# Tuning an antibody against a DUF1653-like protein

The target is a DUF1653-like domain-containing protein from Candidatus Uhrbacteria: MAPDLIQPGGTYQHYKGNVYKVIGVGKMEATQEDVVVYQGADHGSPIWVRSLAEFFSDVEWEGKTVPRYKFLSF

The starting antibody Fv, numbered sequentially along each chain (H: marks heavy-chain residues, L: light-chain residues, and target residues have no prefix): VH: EVQLVESGGGLVKPGGSLRLSCAASGFTGSLIVLSWVRQTPEKRLEWVATIIWSRSQKYFPDSVQGRFTISRDNAKNSLYLQMNSLRAEDTAVYYCARSALLGFVFNMDSWGQGTTVTVSS VL: DIVMTQTPLSLSVTPGQPASISCKSSQSLSAPNLGNILNWYLQKPGQSPQLLIYLASNRFSGVPDRFSGSGSGTDFTLKISRVEAEDVGVYYCLQRKQLPYTFGGGTKVEIK

Structure prediction before any mutation:
């Protein structure tokens, strides 16, 4: 699957190691900004919303520049 | 009003280098997915490179891997293609493209006018 | 690599008549919960490619309703219900399901 697909039901890893399942993409009604909707694997985890730009951003982590989220699998 | 303008094409000998630029203007919001696509003299379209907002996420087909580098300056809304070790088969019109999210998938909905690269002895 | 095969290589159409272009992929373009990741583009003479259809069947904004896309899996069709002079150019399909992104070889449409 292409790396620029945001796959509903896909599993992504945050740079700190936690794993999330993407529910889908959407728009923030007020700003019309594209967002990603996702949820952690643990029971009771909240549904998170993050801008598309931030979802695809780099971060500085342990002295390296790494992606914020990395696709793992379905 | 949205516009992508390529520049930097020209005539270059095999083994040479060339740097293409693409200036984006008029777009609202962040330019998440940017690509280069080339069109050969035979009119075939070939994808050449993609860079995502995360500048560490860069992708290339095998035909240019290791020879081409893609980069972006998000503050200037500019995209670059550094082409090294050029070969005759790299002769093409090079288009810059922006992909927008349509139906939950990125689609190249905006293309520049193209800049011509000719690799010849 | 996913090979994209377009037929025919060229079409000569009487104005007002329908046209049909086939695009076949060597692998399924279906993606879970996203549909078929196939685009159609038109490149008019002297212009850059322009998006016509995304996700196999959705018309891009501003594209006339005489253009329609259909198909799934490996078989896709672009139809023009009544060809007009402004429809002349080369039509390309594109898959973006997996790297490398690959185009079909193109179908040239002319008015006879």
């Amino acid at each position: 699957m292409a790396p620029d697909l945001i796959q509903p039901g896909g599993t992504y890893q945050h740079y700190k190691g936690n794993v999330y399942k993407v529910i889908g993409v959407g728009k923030m009604e007020a700003t019309q900004e594209d967002v990603v909707v996702y949820q952690g694997a643990d029971h009771g985890s909240p549904i998170w919303v993050r801008s598309l730009a931030e979802f695809f951003s780099d971060v500085e982590w342990e002295g390296k520049t790494v992606p914020r989220y990395k696709f793992l699998s379905f | 009003e949205v516009q992508l303008v390529e520049s930097g094409g020209g005539l270059v000998k095999p083994g040479g280098s060339l740097r293409l630029s693409c200036a984006a203007s008029g777009f609202t919001g962040s330019l998440i997915v940017l690509s280069w696509v080339r069109q050969t003299p035979e009119k075939r379209l070939e994808w050449v490179a993609t860079i995502i907002w995360s500048r560490s996420q860069k992708y290339f087909p095998d035909s240019v891997q290791g020879r081409f580098t893609i980069s972006r300056d998000n503050a200037k809304n500019s995209l670059y293609l550094q082409m090294n070790s050029l070969r005759a088969e790299d002769t093409a019109v090079y288009y810059c493209a922006r992909s927008a999210l349509l139906g939950f998938v990125f689609n190249m909905d905006s293309w520049g006018q193209g800049t011509t690269v000719t690799v010849s002895s | 690599d996913i090979v994209m095969t377009q037929t025919p290589l060229s079409l000569s159409v009487t104005p007002g008549q329908p046209a049909s272009i086939s695009c076949k992929s060597s692998q399924s373009l279906s993606a879970p919960n996203l549909g078929n990741i196939l685009n159609w583009y038109l490149q008019k003479p002297g212009q850059s490619p322009q998006l016509l259809i995304y996700l196999a069947s959705n018309r891009f904004s501003g594209v006339p309703d005489r253009f329609s896309g259909s198909g799934s899996g490996t078989d896709f069709t672009l139809k023009i219900s009544r060809v007009e002079a402004e429809d002349v150019g080369v039509y390309y399909c594109l898959q973006r399901k997996q790297l490398p992104y690959t185009f079909g070889g193109g179908t040239k449409v002319e008015i006879k």

All structures and binding outcomes here are computed estimates, and none has been measured.

## The second heavy-chain loop and the light chain

In the first round, H:Ser56 hydrogen-bonds to Asp58 and H:Phe104 rests on Val25. How would you describe the impact of leucine in place of H:Ser56 and tyrosine in place of H:Phe104? Positive, the prediction says, and both are kept. Leucine retains the backbone bond to Asp58 and lies against Asp58 and Thr65, while tyrosine stays on Val25. The added nonpolar contact may outweigh the lost side-chain bond.

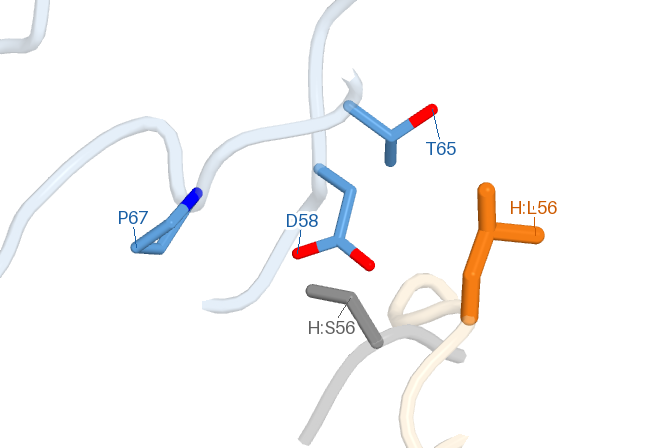
Leucine in place of H:Ser56 near Asp58, Thr65 and Pro67, with the old side chain gray, the new one orange and target residues blue. In every panel, a dashed line is a polar contact in that particular model; the text follows the consensus of the predictions, so the two can differ.

H:Arg55 lies on Phe56 and bonds to its backbone. L:Arg96 forms a salt bridge with Asp4, and L:Tyr101 hydrogen-bonds to Asp4 and touches Ala2. Can you tell how binding shifts with serine, asparagine and phenylalanine in their respective places? It is predicted to shift downward from the best design so far. The pose moves, serine bonds to Asp58, asparagine bonds to Gln7, and phenylalanine only grazes Ile6. Depriving Asp4 of both polar partners is a plausible cause.

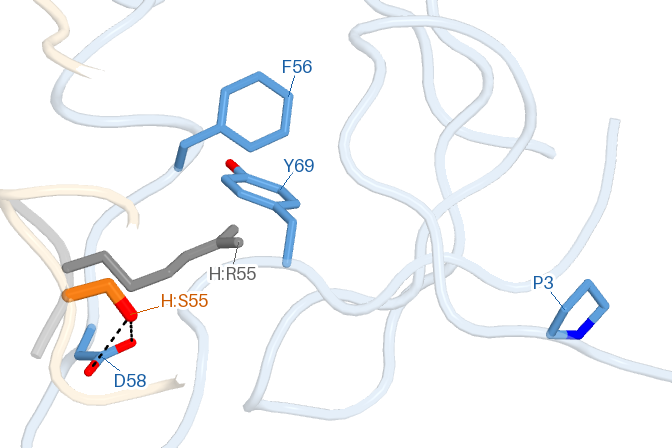
Serine in place of H:Arg55, with Pro3, Phe56, Asp58 and Tyr69.

H:Trp53 touches Ala53, H:Ser54 meets Ala53, Ser57 and Asp58, L:Asn33 bonds to Pro8, and L:Lys97 contacts Met1 and Ala2. What if the binder takes on methionine, phenylalanine, arginine and leucine, in that order? Predicted binding strengthens, and all four carry forward. Phenylalanine covers Ala53 and Ser57, arginine reaches Phe74 and the Gly9 backbone, and the other two preserve the old contacts. H:Ser30 also gains bonds to Glu33. Broader coverage may help, though no single change can claim the credit.

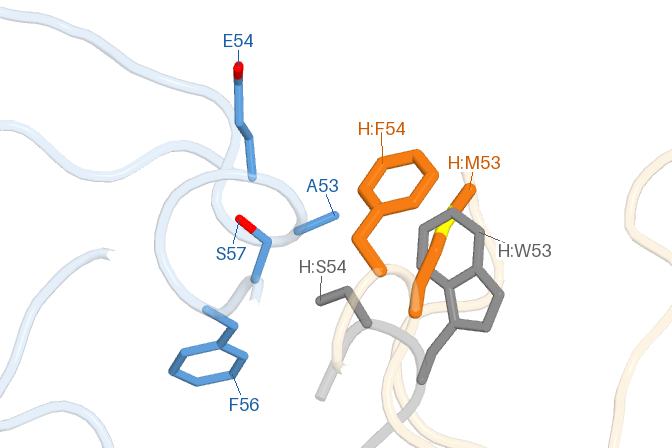
Phenylalanine in place of H:Ser54 and methionine in place of H:Trp53, with Ala53, Glu54, Phe56 and Ser57.

## Around the target's N-terminus

H:Tyr59 and L:Leu99 both touch Pro3, H:Phe106 sits against Asp4, Leu52 and Phe56, and L:Leu34 covers Leu5 and Pro8. What is the impact of isoleucine in place of H:Tyr59, methionine in place of L:Leu99, arginine in place of H:Phe106 and histidine in place of L:Leu34? Strongly negative, by the prediction. No reliable complex emerges to inspect, but forcing arginine's charge against Leu52 and Phe56 is one suspect.

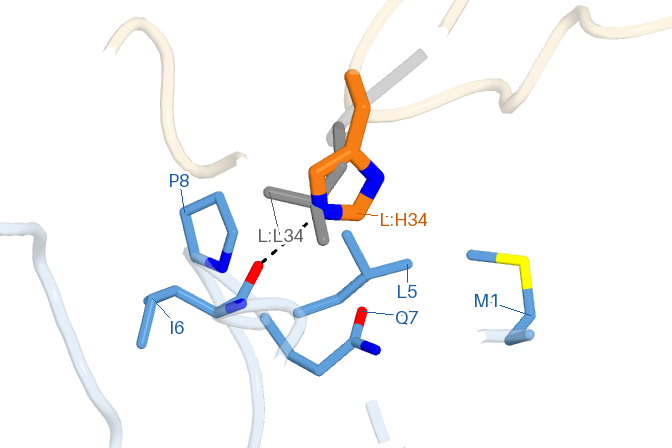
Histidine in place of L:Leu34, with target residues Met1 and Leu5 through Pro8.

H:Phe54 covers Ala53 and Ser57, H:Arg55 now bonds to the backbones of Pro3 and Phe56, and L:Arg96 pairs with Asp4. How does binding shift with leucine, glutamine and tyrosine in their respective places? The computed shift is steeply downward, and the model cannot place the binder with confidence. Removing two positive charges that face an acidic surface could be responsible.

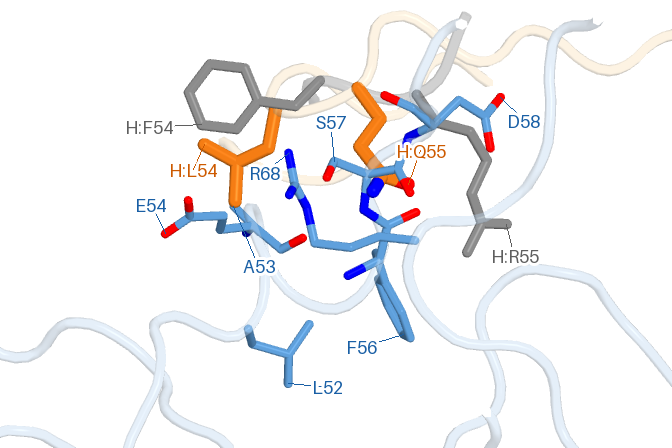
Glutamine in place of H:Arg55 and leucine in place of H:Phe54, laid onto the earlier pose beside Leu52 through Asp58.

H:Leu101 touches Val25 and Asp34, and L:Leu97 touches Met1. What happens with serine in place of H:Leu101 and valine in place of L:Leu97, plus glycine in place of H:Phe106 (on Leu52 and Phe56) and lysine in place of L:Arg96 (paired with Asp4)? Binding is expected to weaken. Lysine preserves the salt bridge, but the other three give up Val25, Met1, Leu52 and Phe56. The smaller residues probably leave too much nonpolar surface uncovered.

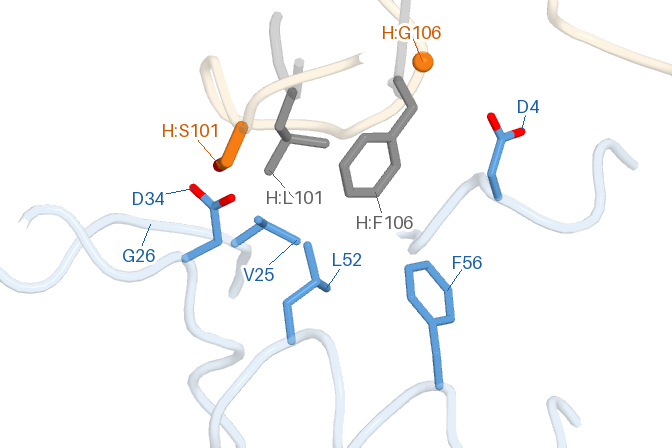
Serine in place of H:Leu101 and glycine in place of H:Phe106, with Asp4, Val25, Asp34, Leu52 and Phe56.

How would you rate histidine in place of H:Leu101, which meets Val25 and Asp34, together with tryptophan in place of L:Leu34, which meets Leu5 and Pro8? The predicted effect is sharply negative. Tryptophan spreads over Met1 and Leu5 through Pro8, and histidine trades Asp34 for Leu52. Elsewhere, H:Ile52 loses Phe56 and L:Pro32 loses Phe74. The bulkier rings may disturb the surrounding fit, so touching more residues need not help.

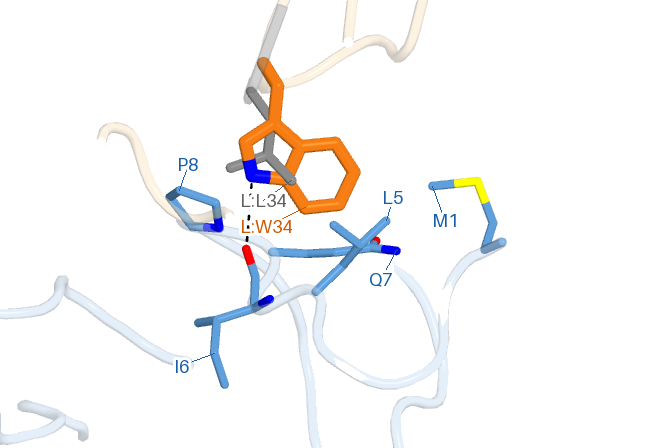
Tryptophan in place of L:Leu34, with Met1 and Leu5 through Pro8.

## The edge by Ser57 and Asp58

H:Ser30 hydrogen-bonds to Glu33, and H:Phe54 covers Ala53 and Ser57. Does binding shift with aspartate in place of the serine and leucine in place of the phenylalanine? The prediction barely moves, so the best design so far stands. Leucine makes the same contacts as the ring, while aspartate loses the bonds and sits near Glu33's like charge. Unless the effects cancel, the Glu33 bonds matter little and H:54 need not be aromatic.

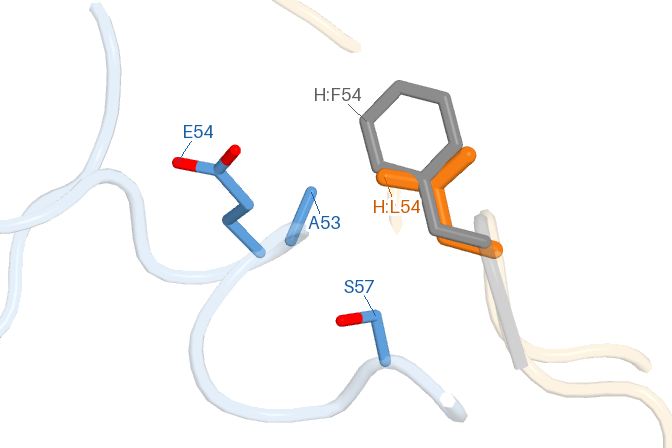
Leucine in place of H:Phe54, with Ala53, Glu54 and Ser57.

H:Arg55 holds the Pro3 and Phe56 backbones, and H:Leu56 lies on Asp58 and Thr65. How would binding respond to glutamate in place of the arginine and methionine in place of the leucine? It weakens in the model. Methionine extends to Val66 and Pro67, but glutamate makes only a backbone bond to Asp58. Its side chain cannot donate arginine's hydrogen bonds and brings negative charge near Asp58, which probably outweighs the extra reach.

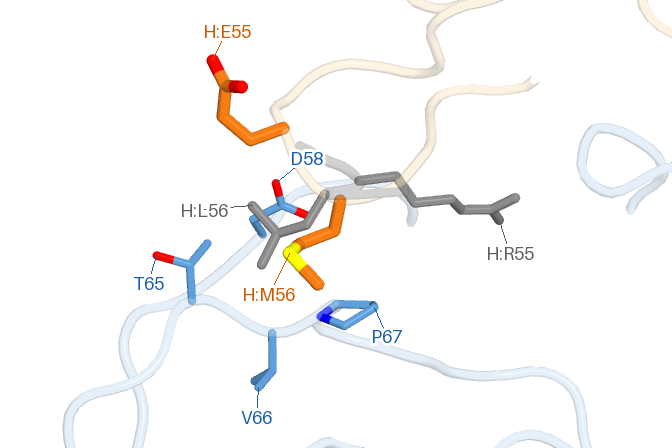
Methionine in place of H:Leu56 and glutamate in place of H:Arg55, the old binder laid onto the new pose, with Asp58, Thr65, Val66 and Pro67.

H:Phe54, H:Arg55 and H:Leu56 together span Ala53, Phe56, Ser57, Asp58 and Thr65. What is the impact of serine, tyrosine and arginine in their respective places, with phenylalanine in place of L:Leu99 on Pro3? Heavily negative, as computed. Serine bonds to Asp58, arginine touches Thr65 and phenylalanine keeps Pro3, but tyrosine finds no lasting partner. An arginine one position along apparently cannot stand in for H:Arg55.

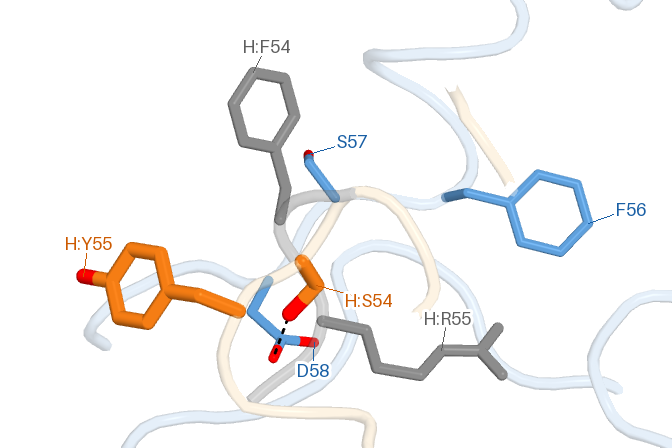
Serine in place of H:Phe54 and tyrosine in place of H:Arg55, the old binder laid onto the new pose, with Phe56, Ser57 and Asp58.

## The helix face and its surroundings

H:Ile32 rests on Leu52 and Ala53, while L:Arg33 reaches Gly9 and Phe74. Which way does binding go with histidine in place of the isoleucine and phenylalanine in place of the arginine? Downward, the model suggests. Histidine has no stable contact, and phenylalanine lies on Pro8 and Gly9 without a hydrogen bond. Losing either the nonpolar contact with the helix or the backbone bond could account for it.

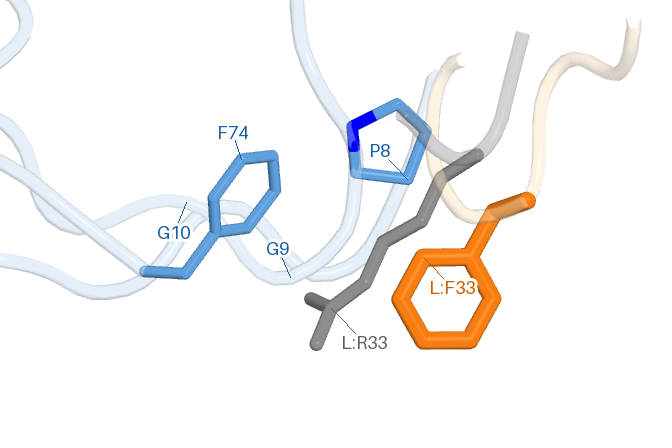
Phenylalanine in place of L:Arg33, with Pro8, Gly9, Gly10 and Phe74.

H:Arg55 bonds to Pro3 and Phe56, H:Phe106 touches Asp4, Leu52 and Phe56, and L:Tyr101 meets Ala2 and Asp4. What if the binder takes on lysine, aspartate and histidine, respectively? Predicted binding weakens greatly. Lysine loses Pro3 but forms a salt bridge with Asp58, and histidine still bonds to Asp4. Aspartate makes no lasting contact, and it is the likeliest culprit because a negative charge suits neither Asp4 nor its hydrophobic neighbors.

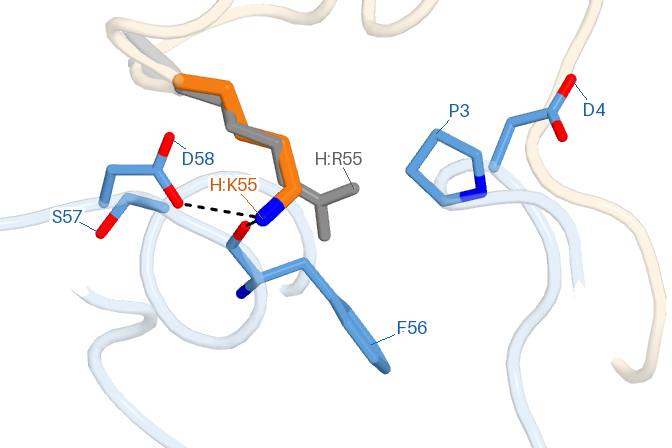
Lysine in place of H:Arg55, with Pro3, Asp4, Phe56, Ser57 and Asp58.

H:Ile52 touches Pro3, Asp4 and Phe56, and H:Leu56 touches Asp58 and Thr65. How would you judge asparagine in place of the isoleucine and methionine in place of the leucine? The computed impact is severely negative. Asparagine only brushes Asp4, and methionine comes away from the target. Since methionine made good contact here in an earlier round, suspicion falls on the polar asparagine, a poor match for Pro3 and Phe56.

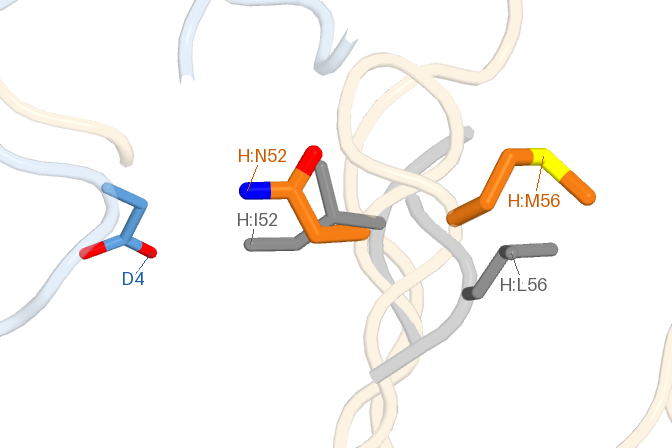
Methionine in place of H:Leu56 and asparagine in place of H:Ile52, the old binder laid onto the new pose, with Asp4.

H:Thr28 grazes Thr31 and Gln32, H:Phe54 covers Ala53 and Ser57, H:Tyr104 lies on Pro8 and Val25, and L:Leu99 meets Pro3. How does binding shift with isoleucine, tyrosine, proline and phenylalanine in their respective places? The prediction drops a long way, with no trustworthy pose to explain it. Proline at H:104 removes an aromatic ring and may distort the loop, but the other changes could contribute.

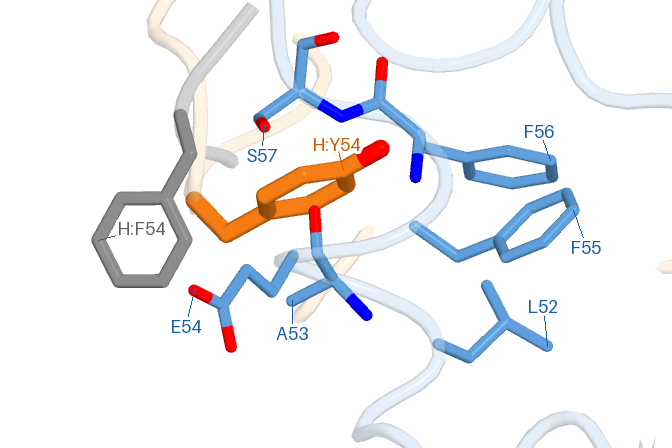
Tyrosine in place of H:Phe54, laid onto the earlier pose beside Leu52 through Ser57.

What would follow from glycine in place of H:Phe54 (on Ala53 and Ser57), serine in place of H:Leu101 (on Val25 and Asp34) and phenylalanine in place of L:Arg33 (on Gly9 and Phe74)? Binding is expected to be much weaker. Glycine scarcely reaches Asp58, serine keeps only Asp34, and phenylalanine touches only Pro8. H:Ile32 also leaves Leu52. Thinner contact at several separate sites probably adds up.

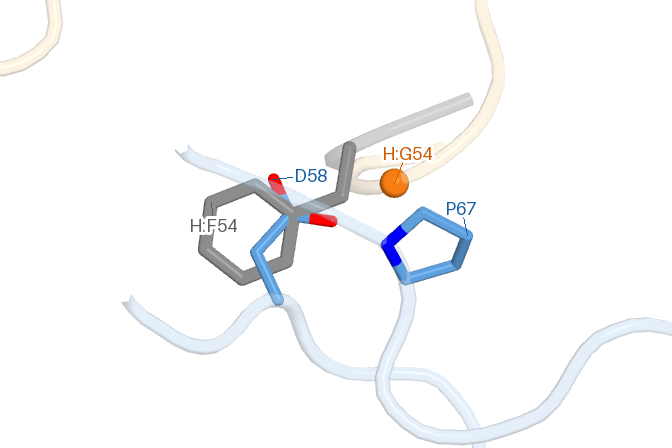
Glycine in place of H:Phe54, the old binder laid onto the new pose, with Asp58 and Pro67.

H:Ile32 and H:Phe106 share Leu52, also touching Ala53 and Phe56 respectively, while H:Tyr59 meets Pro3. What is the impact of threonine in place of H:Ile32, tyrosine in place of H:Phe106 and leucine in place of H:Tyr59? Negative, according to the model. Leucine keeps Pro3, but threonine loses contact, and tyrosine moves to Ile6 and bonds to Asp34. Its hydroxyl may draw the ring away from the hydrophobic patch.

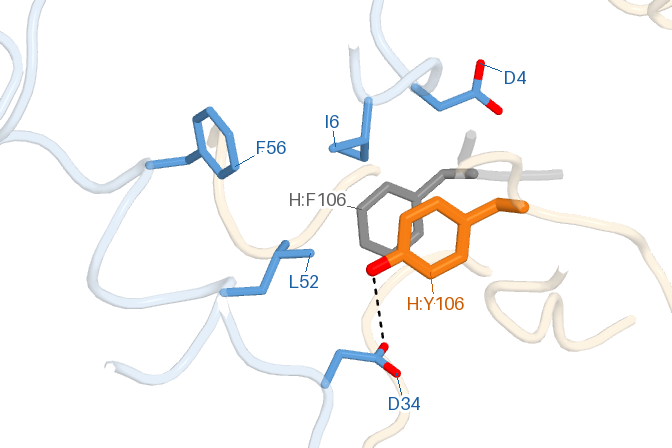
Tyrosine in place of H:Phe106, with Asp4, Ile6, Asp34, Leu52 and Phe56.

L:Ile37 has no regular target contact, L:Arg96 pairs with Asp4, and L:Leu99 touches Pro3. Can you tell how binding shifts with leucine, lysine and proline in their respective places? It is predicted to shift upward, and all three are kept. Each does what its predecessor did, so their own contacts do not explain the gain. Elsewhere H:Met53 leaves Ala53, but H:Thr28 settles on Gln32, H:Val33 meets Asp4, and H:Tyr104 forms a backbone bond with Ile6, perhaps reflecting a subtly better fit.

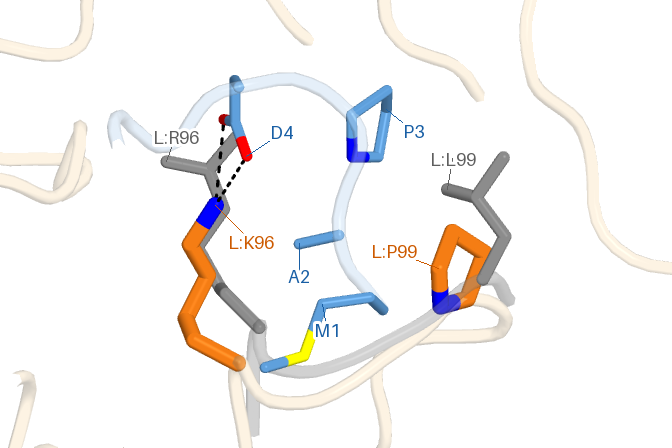
Lysine in place of L:Arg96 and proline in place of L:Leu99, with Met1 through Asp4.

## What the target wants

The best design overall carries H:Met53, H:Phe54, H:Leu56, H:Tyr104, L:Arg33, L:Leu37, L:Lys96, L:Leu97 and L:Pro99. Its modelled interface is confident, and it is predicted to bind far better than the starting antibody.

Its sequence is: VH: EVQLVESGGGLVKPGGSLRLSCAASGFTGSLIVLSWVRQTPEKRLEWVATIIMFRLQKYFPDSVQGRFTISRDNAKNSLYLQMNSLRAEDTAVYYCARSALLGYVFNMDSWGQGTTVTVSS VL: DIVMTQTPLSLSVTPGQPASISCKSSQSLSAPRLGNLLNWYLQKPGQSPQLLIYLASNRFSGVPDRFSGSGSGTDFTLKISRVEAEDVGVYYCLQKLQPPYTFGGGTKVEIK

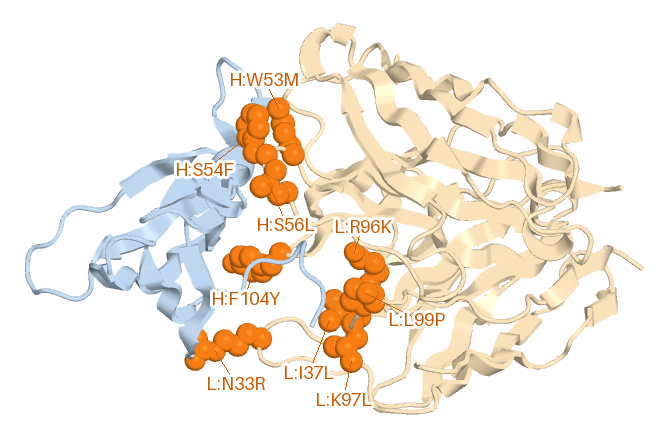
The final complex, with the target pale blue, the binder pale orange and side chains that differ from the start as orange spheres.

Changes always came in groups, so the lessons for single positions are inferences. The predictions favor surrounding Asp4 with a positive charge at L:96, either lysine or arginine, and a hydrogen-bond donor such as L:Tyr101. They also favor arginine at H:55, where it bonds to the Pro3 and Phe56 backbones.

The patch formed by Leu52, Ala53 and Phe56 appears to want nonpolar partners: isoleucine at H:32 and H:52, phenylalanine at H:106, and phenylalanine or leucine at H:54. Leucine suits H:56 by Thr65, H:101 on Val25 and L:34 on Leu5 and Pro8. Tyrosine at H:104 spans Pro8 and Val25, and arginine at L:33 reaches Phe74.

The predictions argue against polar, charged or tiny residues on that hydrophobic patch, against rings at L:34 and H:101, and against any trade that costs Asp4 its salt bridge or removes H:Arg55.